The target is a glutaredoxin family protein from Virgibacillus. Its binding site is a patch of loops bordered by helix and strand residues, approached here by a 63-residue helical minibinder.

Target sequence: MNERNVIVYVSDDCSQCDKLLAHLNTLNVNFQTKNVSENHEYMEQLQEKGVFGTPVTFVDDQMVLGLQKNKINRILSAGNQGSTFFSSEYGSY

Starting binder sequence: SMNPWAEAFLREYVRRNPGASEEETLAAFLRELRRRQPEIAPEDFSRGGYDFILREIRRIRAQ

All structures are models, and every effect on binding is predicted from those models rather than measured.

In the starting complex, binder residues W5, A6, F29, L33, F45 and I53 gather around F52 in a target loop. Binder N3, W5 and Q37 hydrogen bond to the target backbone between E48 and F52, while binder E39 and I40 rest against target L65. The binder has an F52 of its own, in helix 3, which lies against target Q47. Mutations always refer to the binder, and each variant is compared with the parent sequence, meaning the best design at that point.

F52I is predicted to bind about as well as the parent sequence. Isoleucine rests on target Q47 just as phenylalanine does, and a salt bridge appears between binder R47 and target D13. An aromatic ring seems dispensable for the Q47 contact in this setting, but the mutation is not retained.

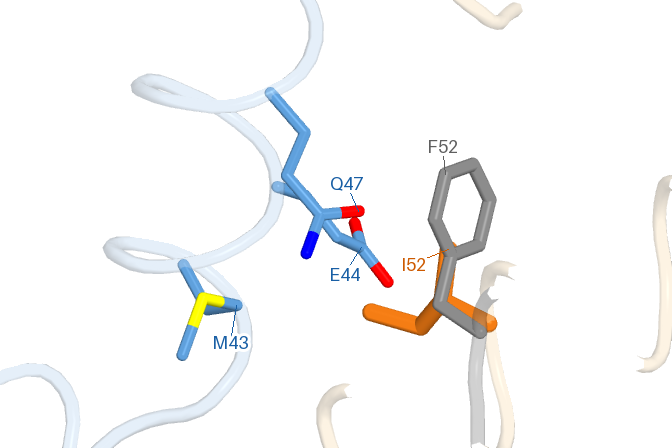
Binder mutation F52I near target M43, E44 and Q47, with the old side chain in gray, the new one in orange and target residues in blue. Only one of the repeated predictions is pictured each time, with dashes for its possible hydrogen bonds; the discussion ignores those that don't recur across predictions.

F45E leaves predicted binding essentially unchanged and is not kept. The loop phenylalanine contacts target M43, F52 and G53, whereas glutamate finds no lasting partner. Binder Q37 also leaves target L65, but binder A41, E43 and R47 gain contacts with target T54, M43 and D13, respectively, which may offset the losses.

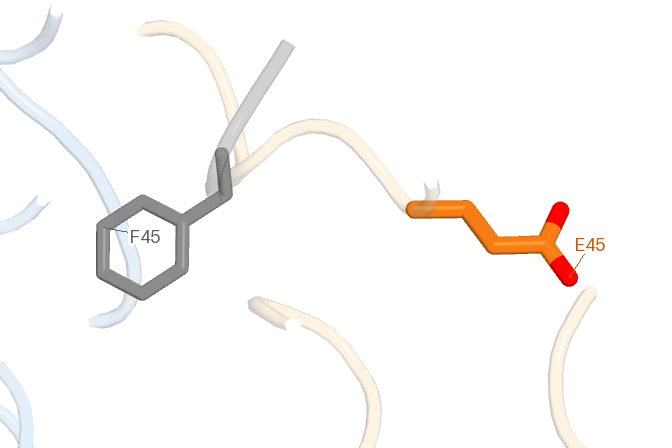
Binder mutation F45E, with the parent binder superimposed on the variant's pose.

The calculation neither favors nor disfavors F45L, so the parent sequence stands. Leucine keeps the contacts with target F52 and G53 but not M43. Among the changes nearby, binder M2 reaches target F52 and binder Q37 loses its hydrogen bond to the target G50 backbone. A smaller hydrophobic residue appears adequate here.

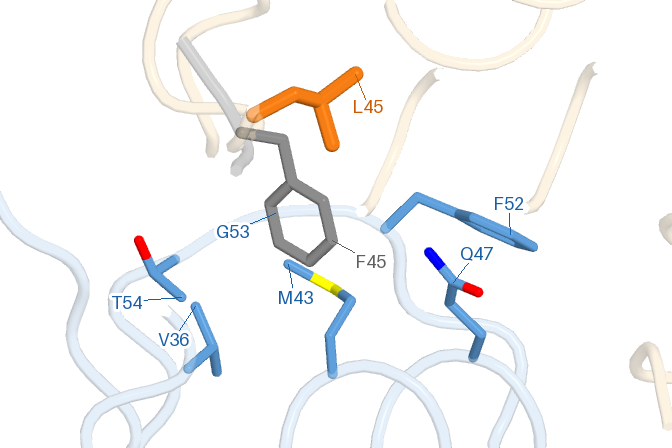
Binder mutation F45L with target V36, M43, Q47, F52, G53 and T54.

N3G performs on a par with the parent sequence in silico and is not adopted. In the N-terminal loop, asparagine hydrogen bonds to the target E48 backbone and lies along E48, K49 and G50. Glycine only grazes this stretch, although a new contact between binder M2 and target F52 may compensate.

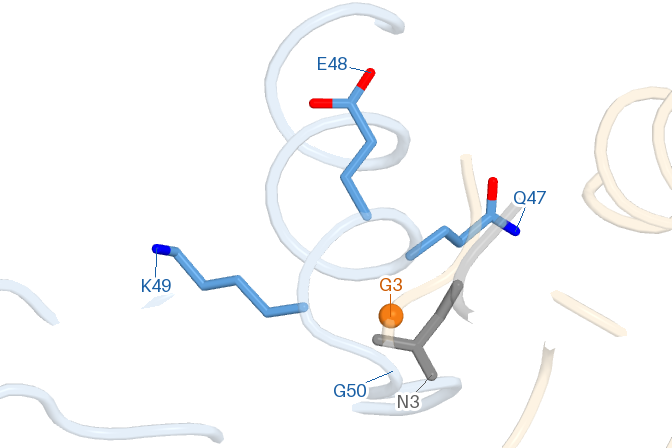
Binder mutation N3G beside target Q47, E48, K49 and G50.

Q37N is predicted to bind more weakly and is discarded. The loop glutamine hydrogen bonds to the backbone of target G50 and F52 and touches L65. The variant cannot be placed reliably on the target, so its contacts are unknown. Asparagine offers the same amide on a chain one carbon shorter, and plausibly cannot reach those backbone groups.

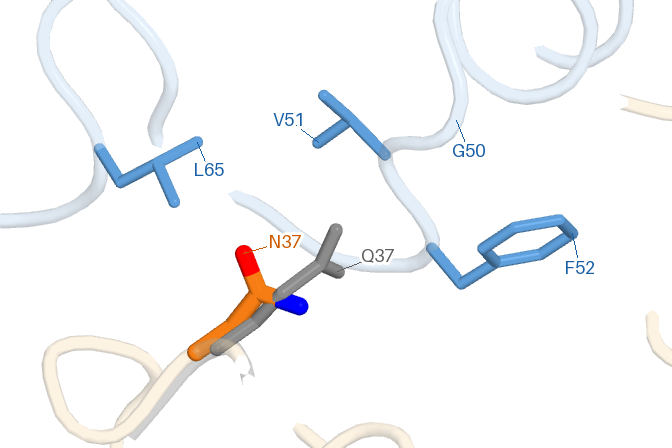
The Q37N variant superimposed on the parent's pose, with target G50, V51, F52 and L65.

L33E underperforms in silico and is also dropped. Leucine in helix 2 forms part of the hydrophobic surface around target F52, and with glutamate the binding geometry becomes uncertain. A likely reason is the cost of stripping water from a carboxylate to set it against a nonpolar ring.

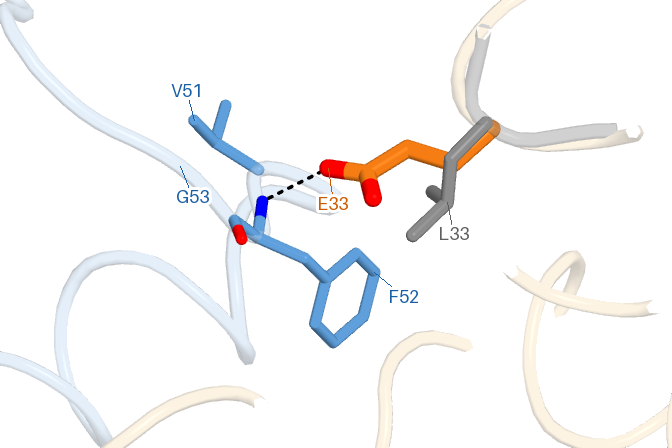
Binder mutation L33E with target V51, F52 and G53.

With F45Y, expected binding is about the same, and the parent sequence is unchanged. Tyrosine preserves the packing against target F52 and G53, gives up M43 and adds a hydrogen bond to the target F52 backbone. The new bond brings no evident net benefit, perhaps because it merely replaces bonds to water.

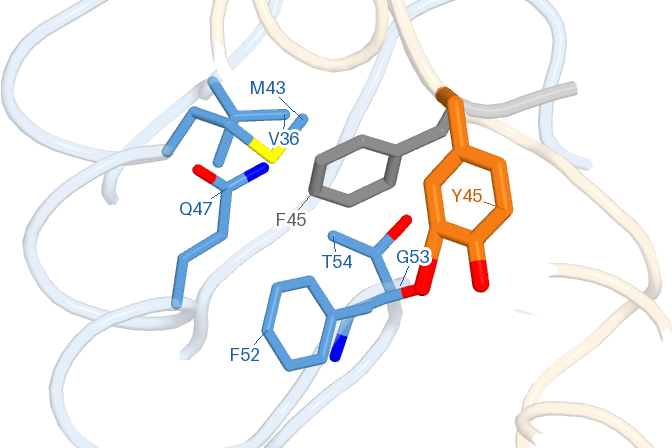
Binder mutation F45Y among target V36, M43, Q47, F52, G53 and T54.

F29Y is expected to be a much weaker binder and is rejected. The helix 2 phenylalanine sits against target F52, while the tyrosine variant yields no dependable model of the complex. The only chemical difference is a hydroxyl group, which suggests that this position lacks either the room or a hydrogen-bonding partner for it.

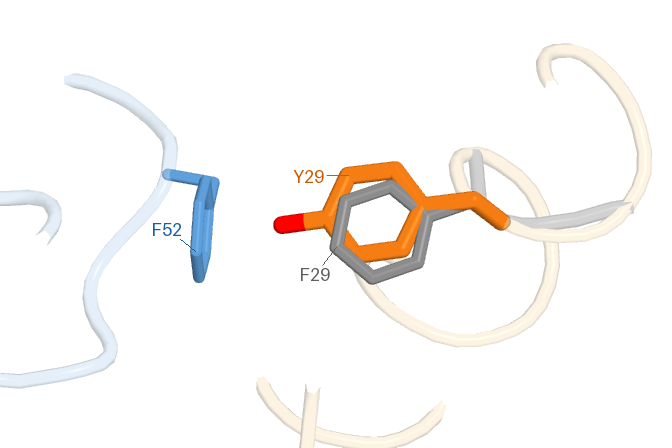
The F29Y variant superimposed on the parent's pose, with target F52.

N3E is disfavored by the calculation and is not kept. Asparagine bonds to the target E48 backbone, but the glutamate variant's placement is too uncertain to assign contacts. Because glycine is tolerated here, losing that bond is an insufficient explanation. A longer, negatively charged side chain near target E48 and the neighboring carbonyls may be the difficulty.

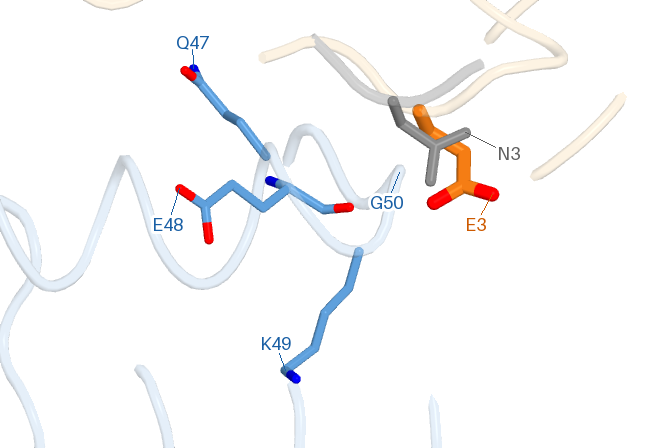
Binder mutation N3E beside target Q47, E48, K49 and G50.

G49M is predicted to bind much more tightly and becomes the parent sequence. Glycine in helix 3 makes only glancing contact with target M43 and Q47, whereas methionine packs against target M43 and F52. Its flexible, nonpolar side chain probably fills space that glycine leaves empty. Elsewhere, the backbones of binder S1 and N3 gain hydrogen bonds to target Q47, and binder M2 meets target F52. Binder Q37 loses its bond to target G50, and binder I40 its contact with target T54.

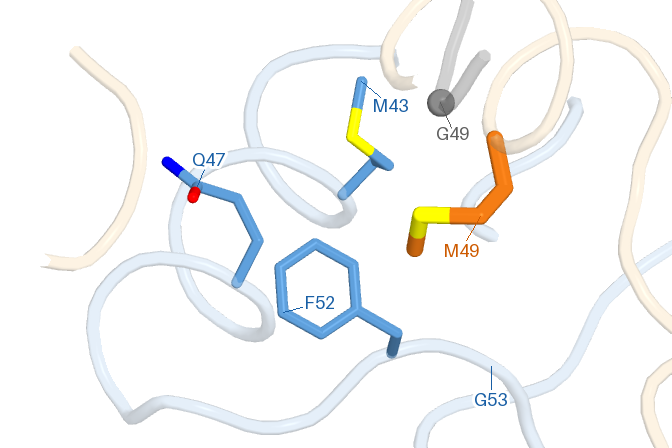
Binder mutation G49M with target M43, Q47, F52 and G53.

On this new parent sequence, F52L is predicted to bind far worse and is discarded. Binder F52 now lies against both M43 and Q47 of the target. Leucine keeps both contacts and adds target H40, so the local contacts do not readily explain the drop. The bonds from binder S1 and N3 to the target Q47 side chain disappear, however, with N3 bonding to the Q47 backbone instead.

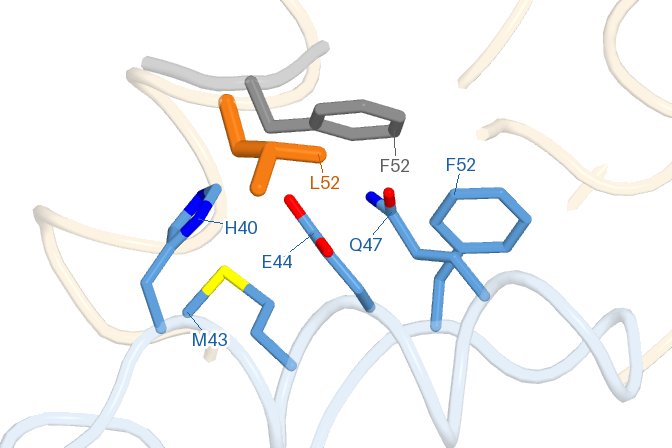
Binder mutation F52L with target H40, M43, E44, Q47 and F52.

F52S is expected to be a weaker binder than the parent sequence and is not retained. Serine trades the packing on target M43 and Q47 for a hydrogen bond to Q47. The binder's N-terminal bonds rearrange as they do with leucine, and binder M49 gains target G53. With M49 present, the flat ring may suit this surface in a way that neither replacement reproduces.

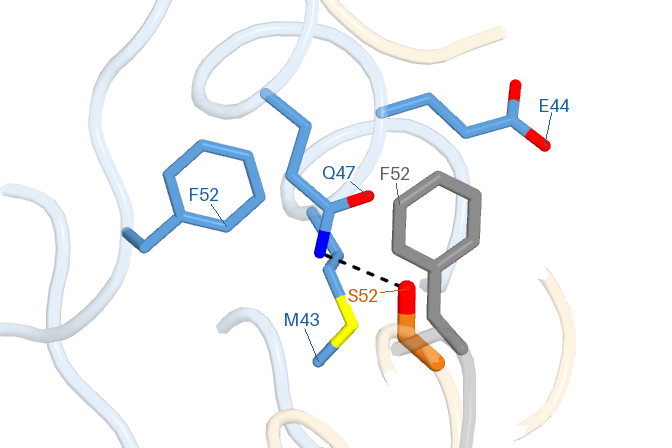
Binder mutation F52S with target M43, E44, Q47 and F52.

F45I outperforms the parent sequence in silico and is carried forward, giving G49M+F45I. Phenylalanine packs against target F52 and G53, which isoleucine only brushes. The added contacts lie elsewhere: the backbone of binder D44 hydrogen bonds to target T54, and binder M49 reaches target Q47. The compact, β-branched side chain may let the surrounding loop settle more favorably. Glutamate, leucine and tyrosine were tested without M49, so they offer no direct comparison.

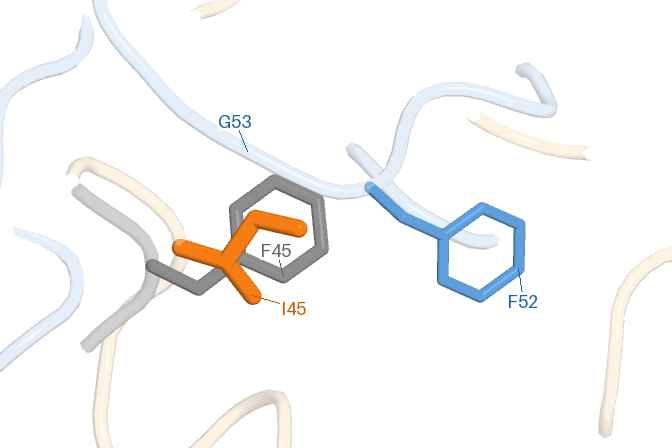
Binder mutation F45I beside target F52 and G53.

N3S is strongly disfavored by the calculation and is dropped. Binder N3 bonds to target Q47 through its main chain and to the E48 backbone through its side chain, while resting on G50. Serine merely skims these residues. Binder S1 and M49 also lose target Q47, and binder F52 loses target M43, although M49 gains target L46 and G53. Given the earlier tolerance of glycine, the dependence on asparagine may be specific to this parent sequence, in which N3 belongs to a wider hydrogen-bond network.

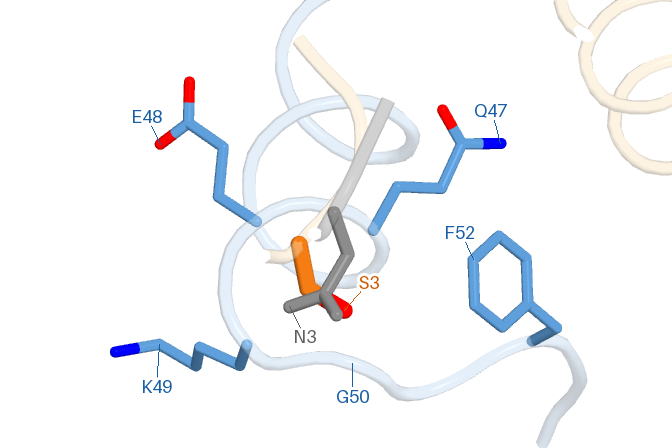
Binder mutation N3S with target Q47, E48, K49, G50 and F52.

M2N is predicted to bind much more weakly, so methionine stays. This N-terminal residue contacts target F52, whereas asparagine lies against E48. The hydrogen bonds from binder S1 and N3 to target Q47 are lost, as is the bond from N3 to the E48 backbone, and new contacts by binder D44 and M49 do not make up the difference. A hydrophobic side chain here may help hold the whole terminus in place.

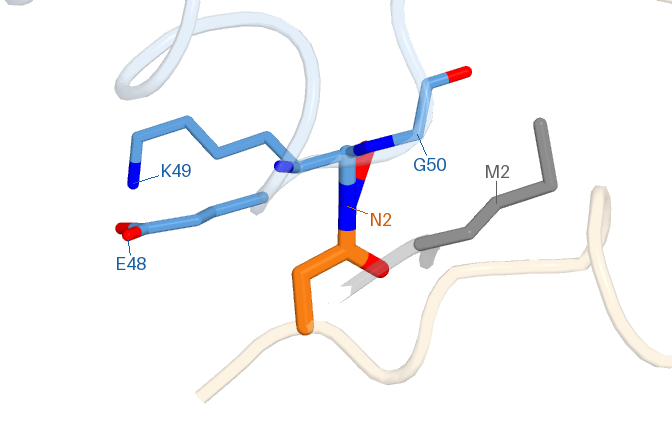
Binder mutation M2N, with the parent binder superimposed on the variant's pose, near target E48, K49 and G50.

F52W underperforms by a wide margin in silico and is rejected. Tryptophan keeps the contact with target Q47 but exchanges target M43 for target F52. Binder M2 loses its own contact with target F52, and binder S1 and N3 lose their bonds to Q47. Since smaller and larger replacements both fare worse once M49 is present, shape probably matters more here than hydrophobic bulk.

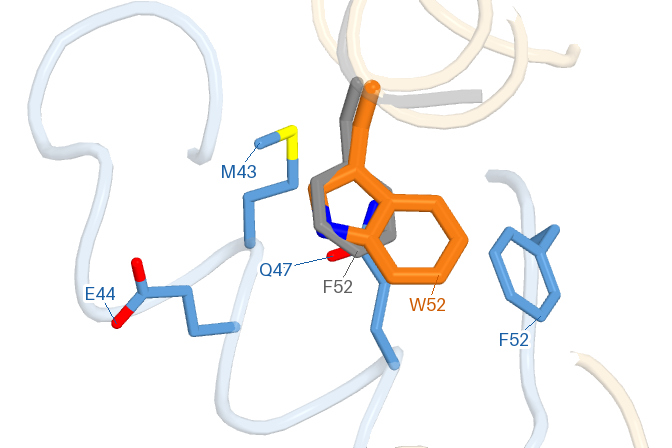
Binder mutation F52W with target M43, E44, Q47 and F52.

S46Q makes no appreciable difference to predicted binding and is not adopted. The loop serine scarcely reaches target S11, V36 and S37, while glutamine hydrogen bonds to S11 and T54 and packs against S11, V36 and M43. Binder D44 and M49 also gain contacts, but binder M2 leaves target F52, and the bonds from binder S1 and N3 to target Q47 are lost. Gains and losses may cancel, and losing those N-terminal contacts evidently does not always lower predicted binding.

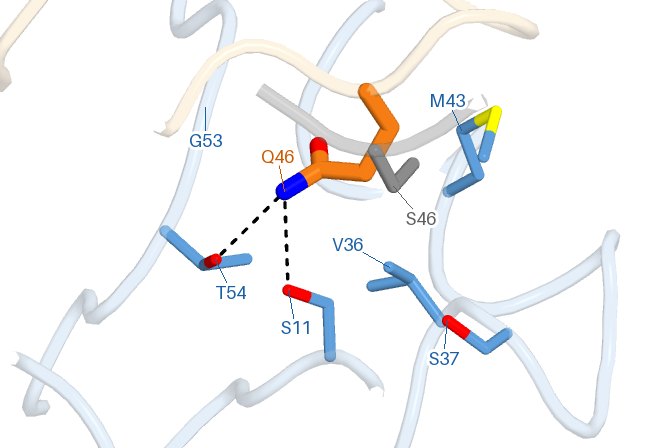
Binder mutation S46Q with target S11, V36, S37, M43, G53 and T54.

The best design overall is G49M+F45I. It is predicted to bind far better than the starting binder, and its interface is modelled with confidence.

Final binder sequence: SMNPWAEAFLREYVRRNPGASEEETLAAFLRELRRRQPEIAPEDISRGMYDFILREIRRIRAQ

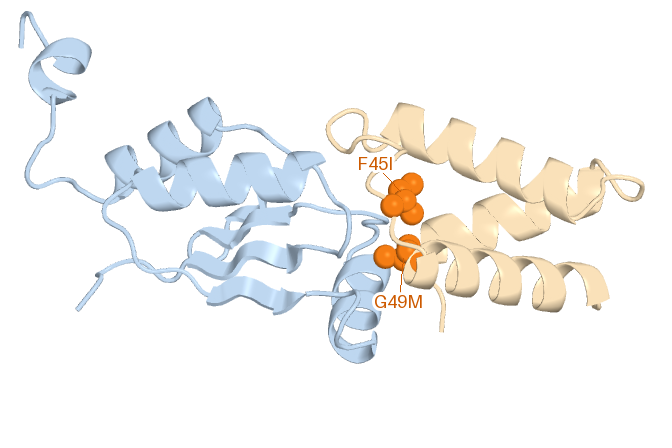
The whole final complex, with the target in pale blue, the binder in pale orange and the side chains introduced by G49M+F45I as orange spheres.

For this target, the predictions favor a nonpolar enclosure around target F52, formed by binder M2, W5, A6, F29, L33, M49 and I53. The largest gain comes from methionine at binder position 49, which spans target M43, Q47 and F52. Alongside it, the calculation prefers isoleucine to phenylalanine at binder position 45, and phenylalanine to leucine, serine or tryptophan at binder position 52. Around this core, it favors amides that can reach the target backbone, with asparagine at binder position 3 and glutamine at 37. Binder E39 and I40 cover target L65, and binder D44 meets target C14, S15, Q16 and T54, though none of these binder positions is tested by mutation.

The predictions argue against adding polarity or charge around target F52, as in M2N, F29Y and L33E, against shortening binder Q37, and against glutamate or serine at binder position 3. Extra hydrogen bonds from binder positions 45 and 46 bring no net predicted gain, and a position that tolerates change in one parent sequence should be reassessed after the interface around it changes.